Engineer: The binder covers a mostly helical face of a bacterial nucleotidyltransferase, where charged and polar side chains surround a few hydrophobic ones.

The target is: MNTKIRWQQRLANFSKALRQLENAVNLSKERPLSDLEEQGLIQAFEFTHELAWNVLKDYFAFQGNPDITGSRDASREAFRKGLIRDGDGWMEMIKSRNQSSHTYNQEIADGIADKITNSYFSLFLDLENKMNQLKDGG

The starting binder is: DDDDDESIEKTKKMIEMALSLLKILKDEYSHDPDLVFIVDLLMGQARIILDAIDGGFVDEEEAESFLELLFKFLEKLLRYISKEEDDDDD

Here is the predicted structure of the unmutated complex.
Amino acid sequence: MNTKIRWQQRLANFSKALRQLENAVNLSKERPLSDLEEQGLIQAFEFTHELAWNVLKDYFAFQGNPDITGSRDASREAFRKGLIRDGDGWMEMIKSRNQSSHTYNQEIADGIADKITNSYFSLFLDLENKMNQLKDGG
Amino acid sequence: DDDDDESIEKTKKMIEMALSLLKILKDEYSHDPDLVFIVDLLMGQARIILDAIDGGFVDEEEAESFLELLFKFLEKLLRYISKEEDDDDD
């Protein structure tokens, strides 16, 4: 009988979203993105980040900590427990999401897109690798 | 509780409607690679959300969060299309 563990189901969905983000990041490394494509990259980042912190939330609930209520709490606890090594980078992701929702500005959007391709994508890859090790080593 | 079941079903139907609209846009804009890229991205997101709802591992609040992200970008896409038709008014 297969046991479906909720944070592991979420991890599978996070990985699917991360592959979509990866495709967009790889495109941006081959050629400049149009303004519309850049907005798509930012949207893919936001979607992937939402999935990522919900993986963490369910993982902590599974470990006996049901009190994670948002992405900031999830990131802080993940850093404290050693699931992520770059706590400042994860907090910067939250700042970028806040900037994109409060102010439309092409210069801000370009800056966020640059951070996605040069930093945030690798942070998601690190989380995916860590959580897969926990799933497999169990 | 009946409200929770009805709300997630409404959210699922809204995501399915968004997916149907995206399929139509893909057909209409099949010759515009920028729009096809965006439409394919949103279709993938919609399918991920629908799979999570069907798998029973997201609750109503999470499904609504994903719906909000999806529609936020749909609104940007529709505004972008409308702006190209309305350039003279700027």

How do we judge edits?

Analyst: Every structure and outcome here is computed, not measured. Each variant is compared with the template, the best design so far. Edited residues are always the binder's, and the partners they contact are the target's.

Engineer: What do F57I and L77I do?

Analyst: Predicted binding is about unchanged. In the binder's loop, isoleucine gives up N13 and a backbone hydrogen bond to R6 but still lies against R6, Q9 and R10, so the ring seems dispensable. Position 77 makes no steady contact either way.

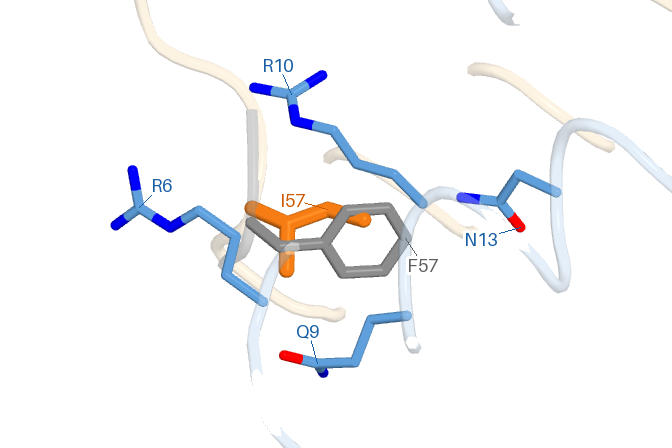
F57I beside target R6, Q9, R10 and N13, with the old side chain gray, the new orange and the target blue. Here and below, any dashes link polar atoms that lie close in one sampled model; only those that persist from model to model count as bonds in the text.

Engineer: And E62R with L70A?

Analyst: That variant is predicted to bind much more weakly. In helix 3, position 62 trades its salt bridge with R10 for a positive charge near K57. Repulsion is plausible, though L70A, which only grazes Q43, may contribute.

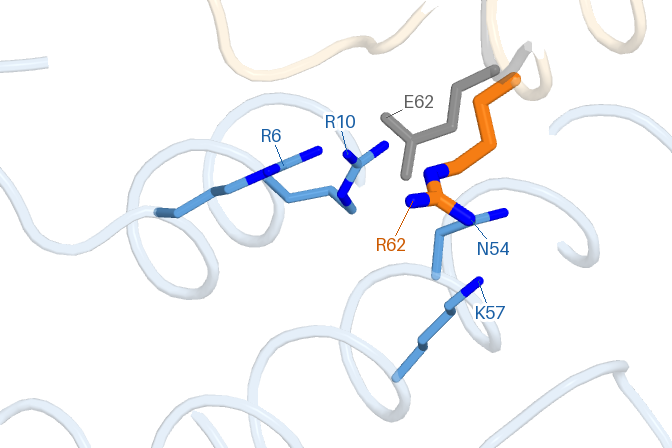
E62R with target R6, R10, N54 and K57.

Engineer: What about D34M and L41M, in helix 2?

Analyst: The pair is predicted to bind more tightly and becomes the template. Aspartate 34 hydrogen-bonds to S34 but sits near the like charge of E37. Methionine rests against L36 and E37, probably relieving repulsion. M41 keeps G40 while losing Q20 and A44 here. Neither edit is tested alone.

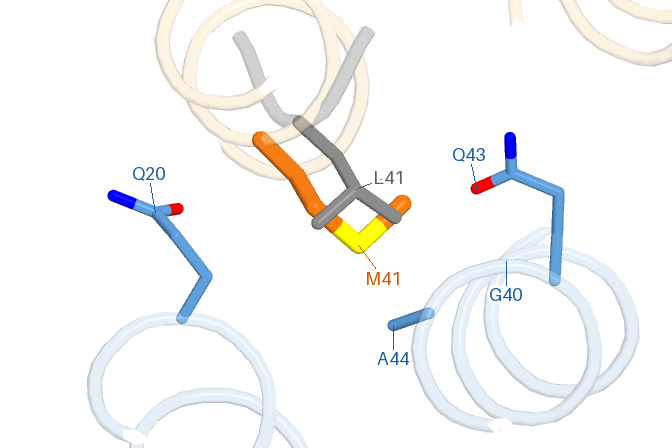
L41M with target Q20, G40, Q43 and A44.

Engineer: F37Y with E62I?

Analyst: Predicted binding is much weaker. Tyrosine keeps L27 but leaves N23 and A24, and isoleucine touches N54 in place of the R10 salt bridge. The binder's F66 also loses target E50 and L51, suggesting that helix 3 sits less snugly.

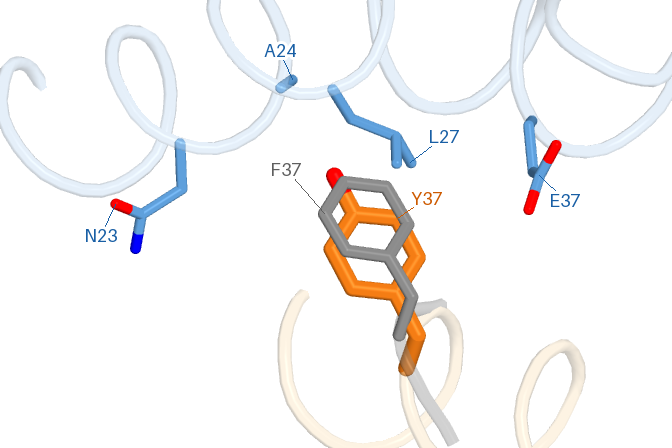
F37Y with target N23, A24, L27 and E37.

Engineer: Suppose we shorten two side chains, with Q45N and E62D.

Analyst: The binder is expected to bind more weakly. Asparagine keeps Q43 and F47 and adds a hydrogen bond to Q20, while aspartate pairs with R6 as well as R10. The binder's I48 loses packing against N13, but the contacts don't clearly explain the decline.

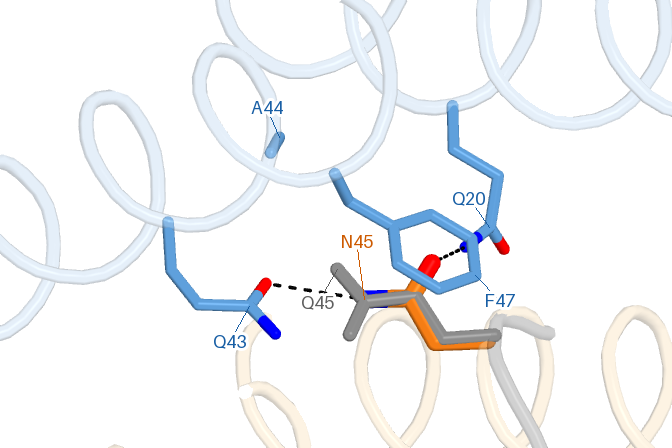
Q45N with target Q20, Q43, A44 and F47.

Engineer: How about Q45F, S65H and L70S?

Analyst: Together they are predicted to bind more weakly. Phenylalanine spreads over Q20, Q43, A44 and F47 but forfeits the hydrogen bond to Q43. Histidine hydrogen-bonds to E50, and position 70 stays marginal. Replacing leucine with serine might loosen the binder's own core, although no edit can be singled out.

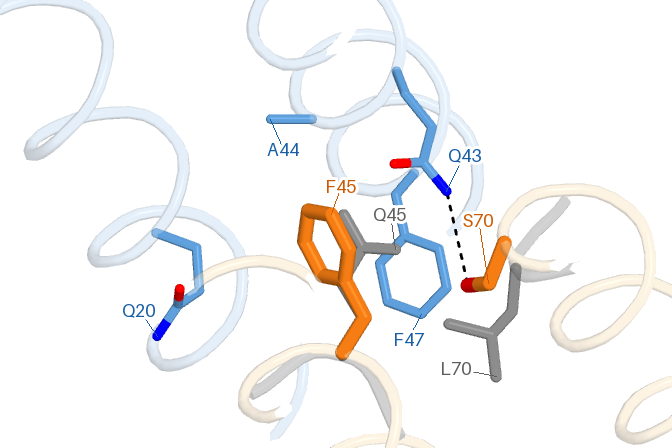
Q45F and L70S with target Q20, Q43, A44 and F47.

Engineer: L35R with F37Y?

Analyst: The prediction is weaker binding. Position 35 goes from brushing L36 to no steady contact. Tyrosine lies against A24, L27 and E37 but misses N23. Both tyrosine variants decline, so its hydroxyl may fit poorly, though each carries another edit.

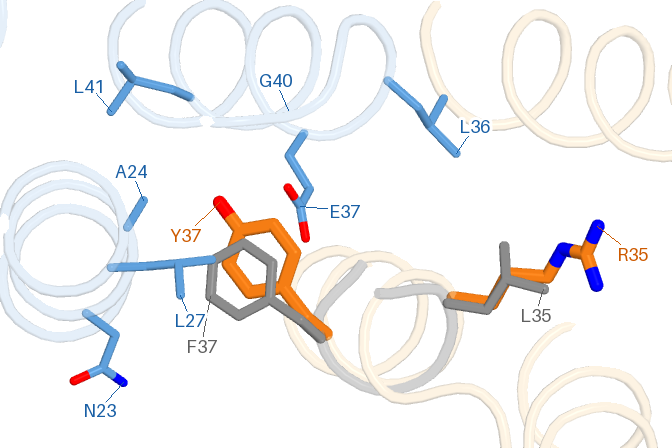
F37Y and L35R with target N23, A24, L27, L36, E37, G40 and L41.

Engineer: E62R with L77E?

Analyst: This is predicted to bind far more weakly. Arginine swaps the R10 salt bridge for one with E50, and glutamate 77 brings a charge against hydrophobic L36, which the binder's M34 leaves. With both E62R variants falling steeply, arginine is a likely culprit.

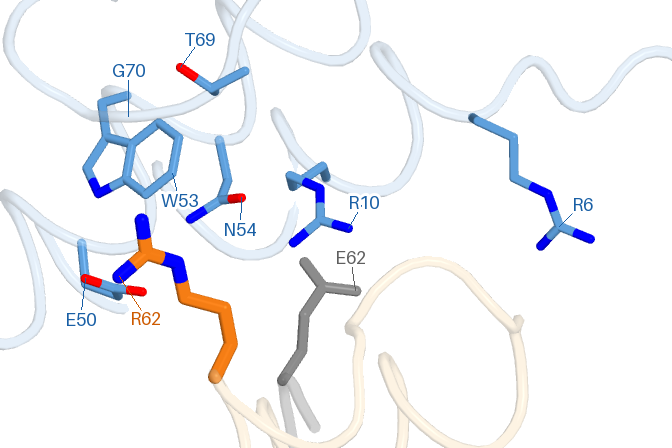
E62R with target R6, R10, E50, W53, N54, T69 and G70.

Engineer: What happens with D51W and F66I?

Analyst: Predicted binding hardly moves. Tryptophan loses the K16 salt bridge and only skims the target, while isoleucine keeps F47 and E50 but not L51. Neither that bridge nor the ring at 66 looks essential.

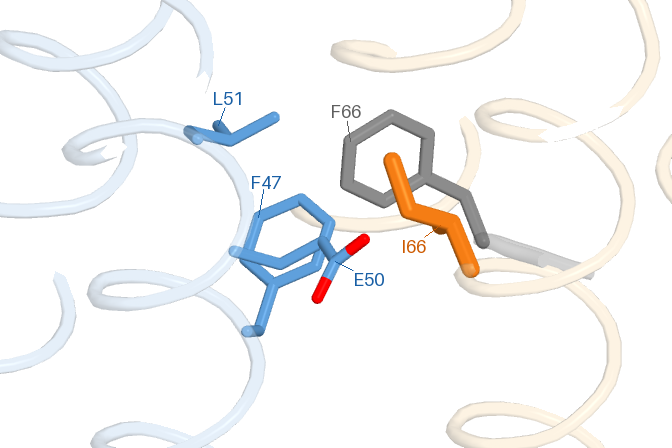
F66I with target F47, E50 and L51.

Engineer: I38L, A52E and S65V?

Analyst: This variant is predicted to bind more tightly, and it becomes the template. Alanine 52, in helix 2, hardly reaches N13. Glutamate hydrogen-bonds to it, forms a salt bridge with R10 and touches L51, plausibly suiting this basic patch. Valine 65 settles against E50, which serine only brushes, and leucine 38 keeps L36 and E37. The gain belongs to the set.

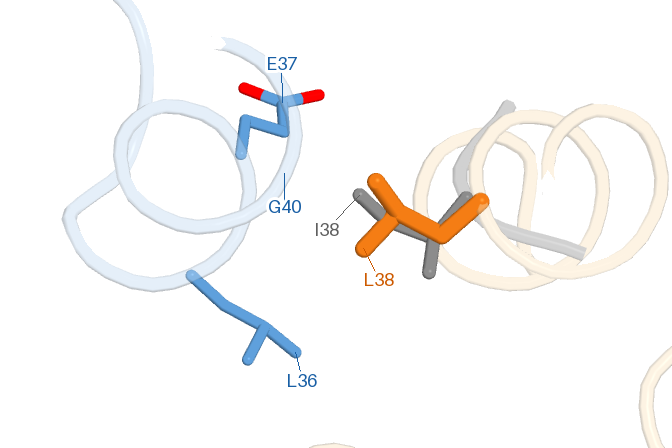
I38L with target L36, E37 and G40.

Engineer: D51A, E52H and F73S?

Analyst: They are predicted to bind more weakly. Alanine drops the K16 salt bridge, and histidine keeps N13 but loses R10 and L51. In helix 3, phenylalanine 73 covers L36, Q39, G40 and Q43, whereas serine reaches only Q43, with a hydrogen bond. That lost coverage may matter.

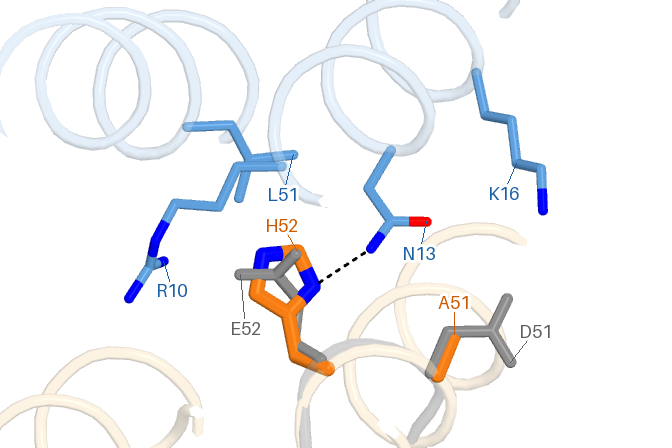
E52H and D51A with target R10, N13, K16 and L51.

Engineer: F57I with F66L?

Analyst: Binding is predicted to be similar. Isoleucine retains R6, Q9 and R10, and leucine stays on F47 while exchanging L51 for E50. Aliphatic side chains appear adequate at both sites.

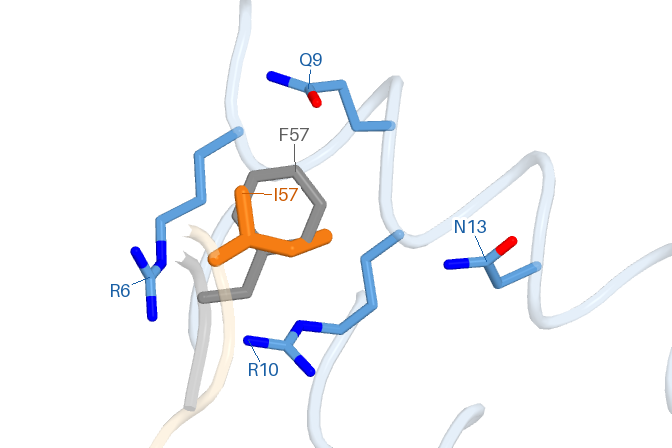
F57I with target R6, Q9, R10 and N13.

Engineer: Q45M with F73L?

Analyst: The prediction stays level. Methionine keeps F47, with a backbone hydrogen bond to Q20 replacing the bond to Q43. Leucine holds G40 and Q43, apparently enough coverage. The binder's E62 also loses its R10 salt bridge without evident cost.

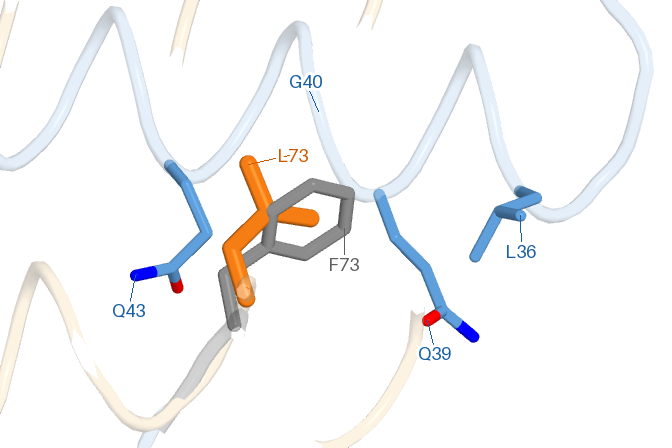
F73L with target L36, Q39, G40 and Q43.

Engineer: F57I with L69I?

Analyst: There is little predicted difference. Isoleucine 57 stays against R6 and Q9. In helix 3, isoleucine 69 preserves leucine's contacts with E46, F47 and E50 and its backbone hydrogen bond to Q43, as befits a similar side chain.

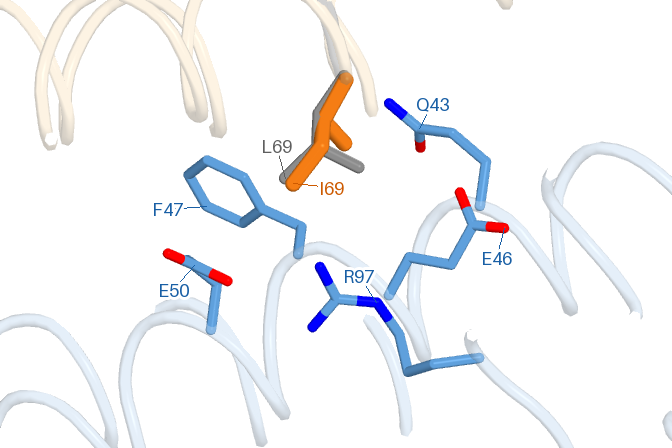
L69I with target Q43, E46, F47, E50 and R97.

Engineer: F57E, K72R and L77N?

Analyst: That variant is predicted to bind much more weakly, and the binder shifts on the target. Glutamate 57 abandons Q9 and R10 and scarcely reaches R6, so this spot may need nonpolar packing despite its positive charge. Arginine 72 loses the E46 salt bridge, and asparagine 77 moves against L36. Any of them could contribute.

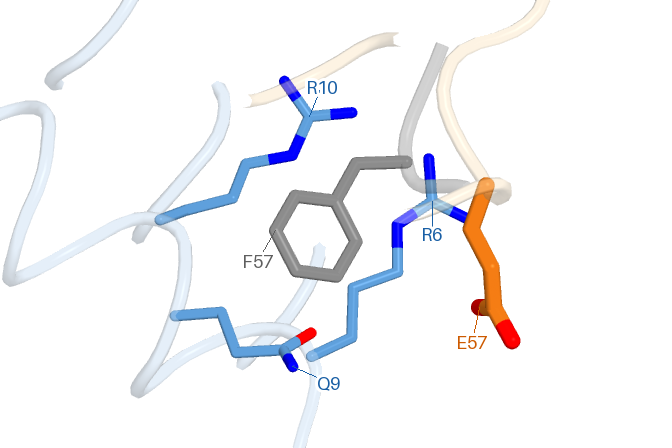
F57E with target R6, Q9 and R10.

Engineer: Q45M, F66L and L69I together?

Analyst: Predicted affinity is about the same. Methionine loses its hydrogen bond to Q43 but lies against Q43 and A44, leucine adds E50, and isoleucine leaves it. All three still touch F47, which may explain the tolerance.

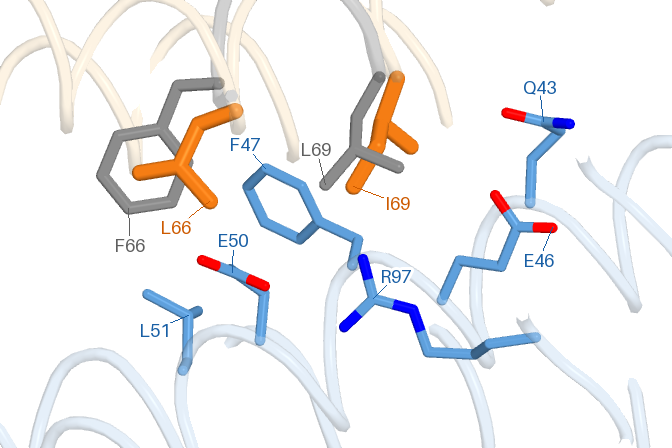
L69I and F66L with target Q43, E46, F47, E50, L51 and R97.

Engineer: F37R with L69I?

Analyst: No real change is predicted. Arginine keeps L27, loses N23 and A24, and pairs with E37 while approaching the positive R31, effects that may cancel. Isoleucine 69 retains leucine's partners.

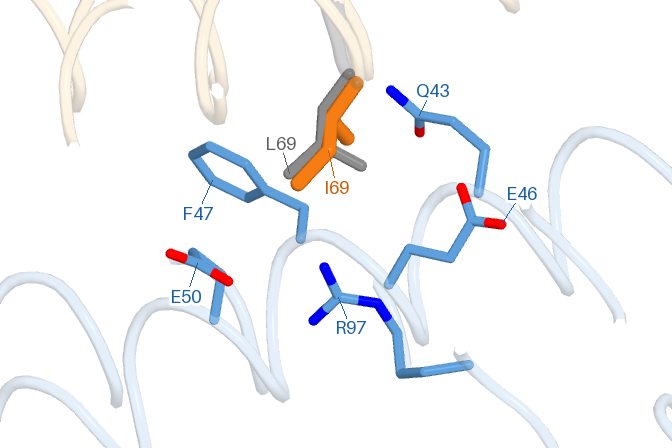
L69I with target Q43, E46, F47, E50 and R97.

Engineer: And Q45M with L69I?

Analyst: It is expected to bind about as tightly as the template. Methionine again trades the Q43 hydrogen bond for a backbone bond to Q20, and isoleucine loses E50, but both remain against Q43 and F47.

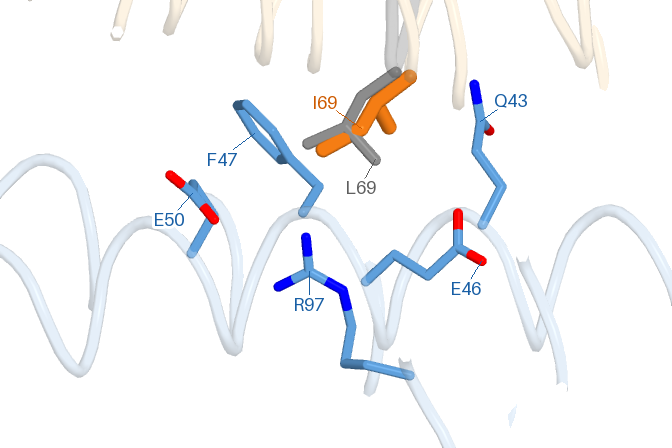
L69I with target Q43, E46, F47, E50 and R97.

Engineer: L35V, F57M and E62H?

Analyst: Predicted binding holds steady. Valine makes no lasting contact, and methionine preserves the packing on R6, Q9 and R10. Histidine rests against E50 and gives up the salt bridges to R10 and K57, so those aren't indispensable in this template, perhaps because the binder's E52 also pairs with R10.

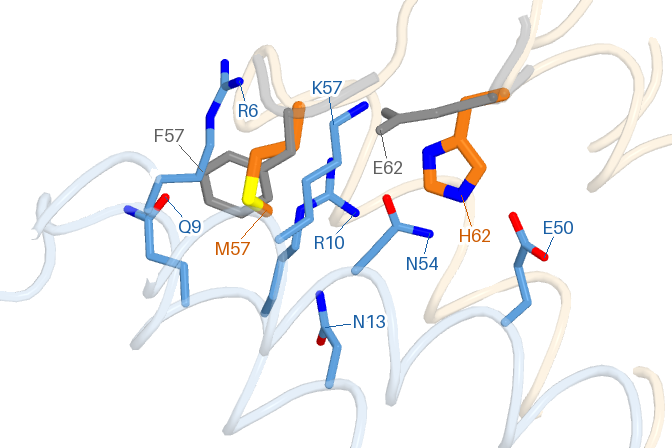
F57M and E62H with target R6, Q9, R10, N13, E50, N54 and K57.

Engineer: Which design comes out best?

Analyst: The template carrying D34M, L41M, I38L, A52E and S65V. It is predicted to bind much more tightly than the start, with a confidently modelled interface.

Its sequence is: DDDDDESIEKTKKMIEMALSLLKILKDEYSHDPMLVFLVDMLMGQARIILDEIDGGFVDEEEAEVFLELLFKFLEKLLRYISKEEDDDDD

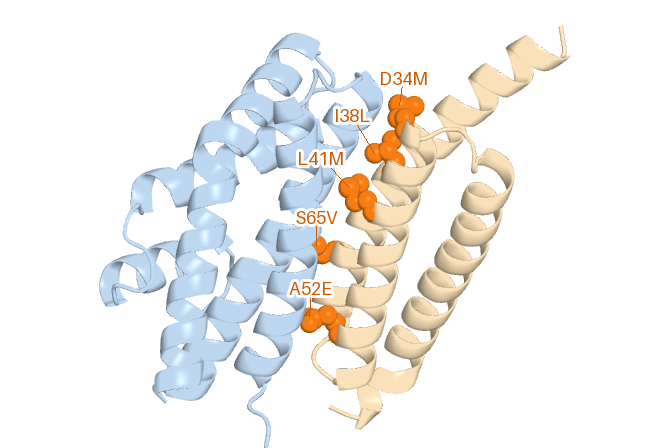
The final complex, with the target pale blue, the binder pale orange and side chains that differ from the start as orange spheres.

Engineer: So what does this target want?

Analyst: The predictions favor hydrophobic cover for the target's F47, supplied by binder I48, I49, F66 and L69, with aliphatic substitutes tolerated at 66 and 69. Around the target's L36, E37 and G40, they favor binder M34, L38 and M41, plus phenylalanine or leucine at 73. Binder 57 suits phenylalanine, isoleucine or methionine, 45 glutamine or methionine, and 37 phenylalanine or arginine. The best design also sets glutamates 52 and 62 against the target's R10, valine 65 against E50 and lysine 72 against E46.

The clearest thing to avoid is arginine at binder 62. Tyrosine at 37, asparagine or phenylalanine at 45, glutamate at 57, isoleucine or aspartate at 62, serine at 73 and polar residues at 77 also appear only in variants predicted to bind more weakly, though always alongside other edits.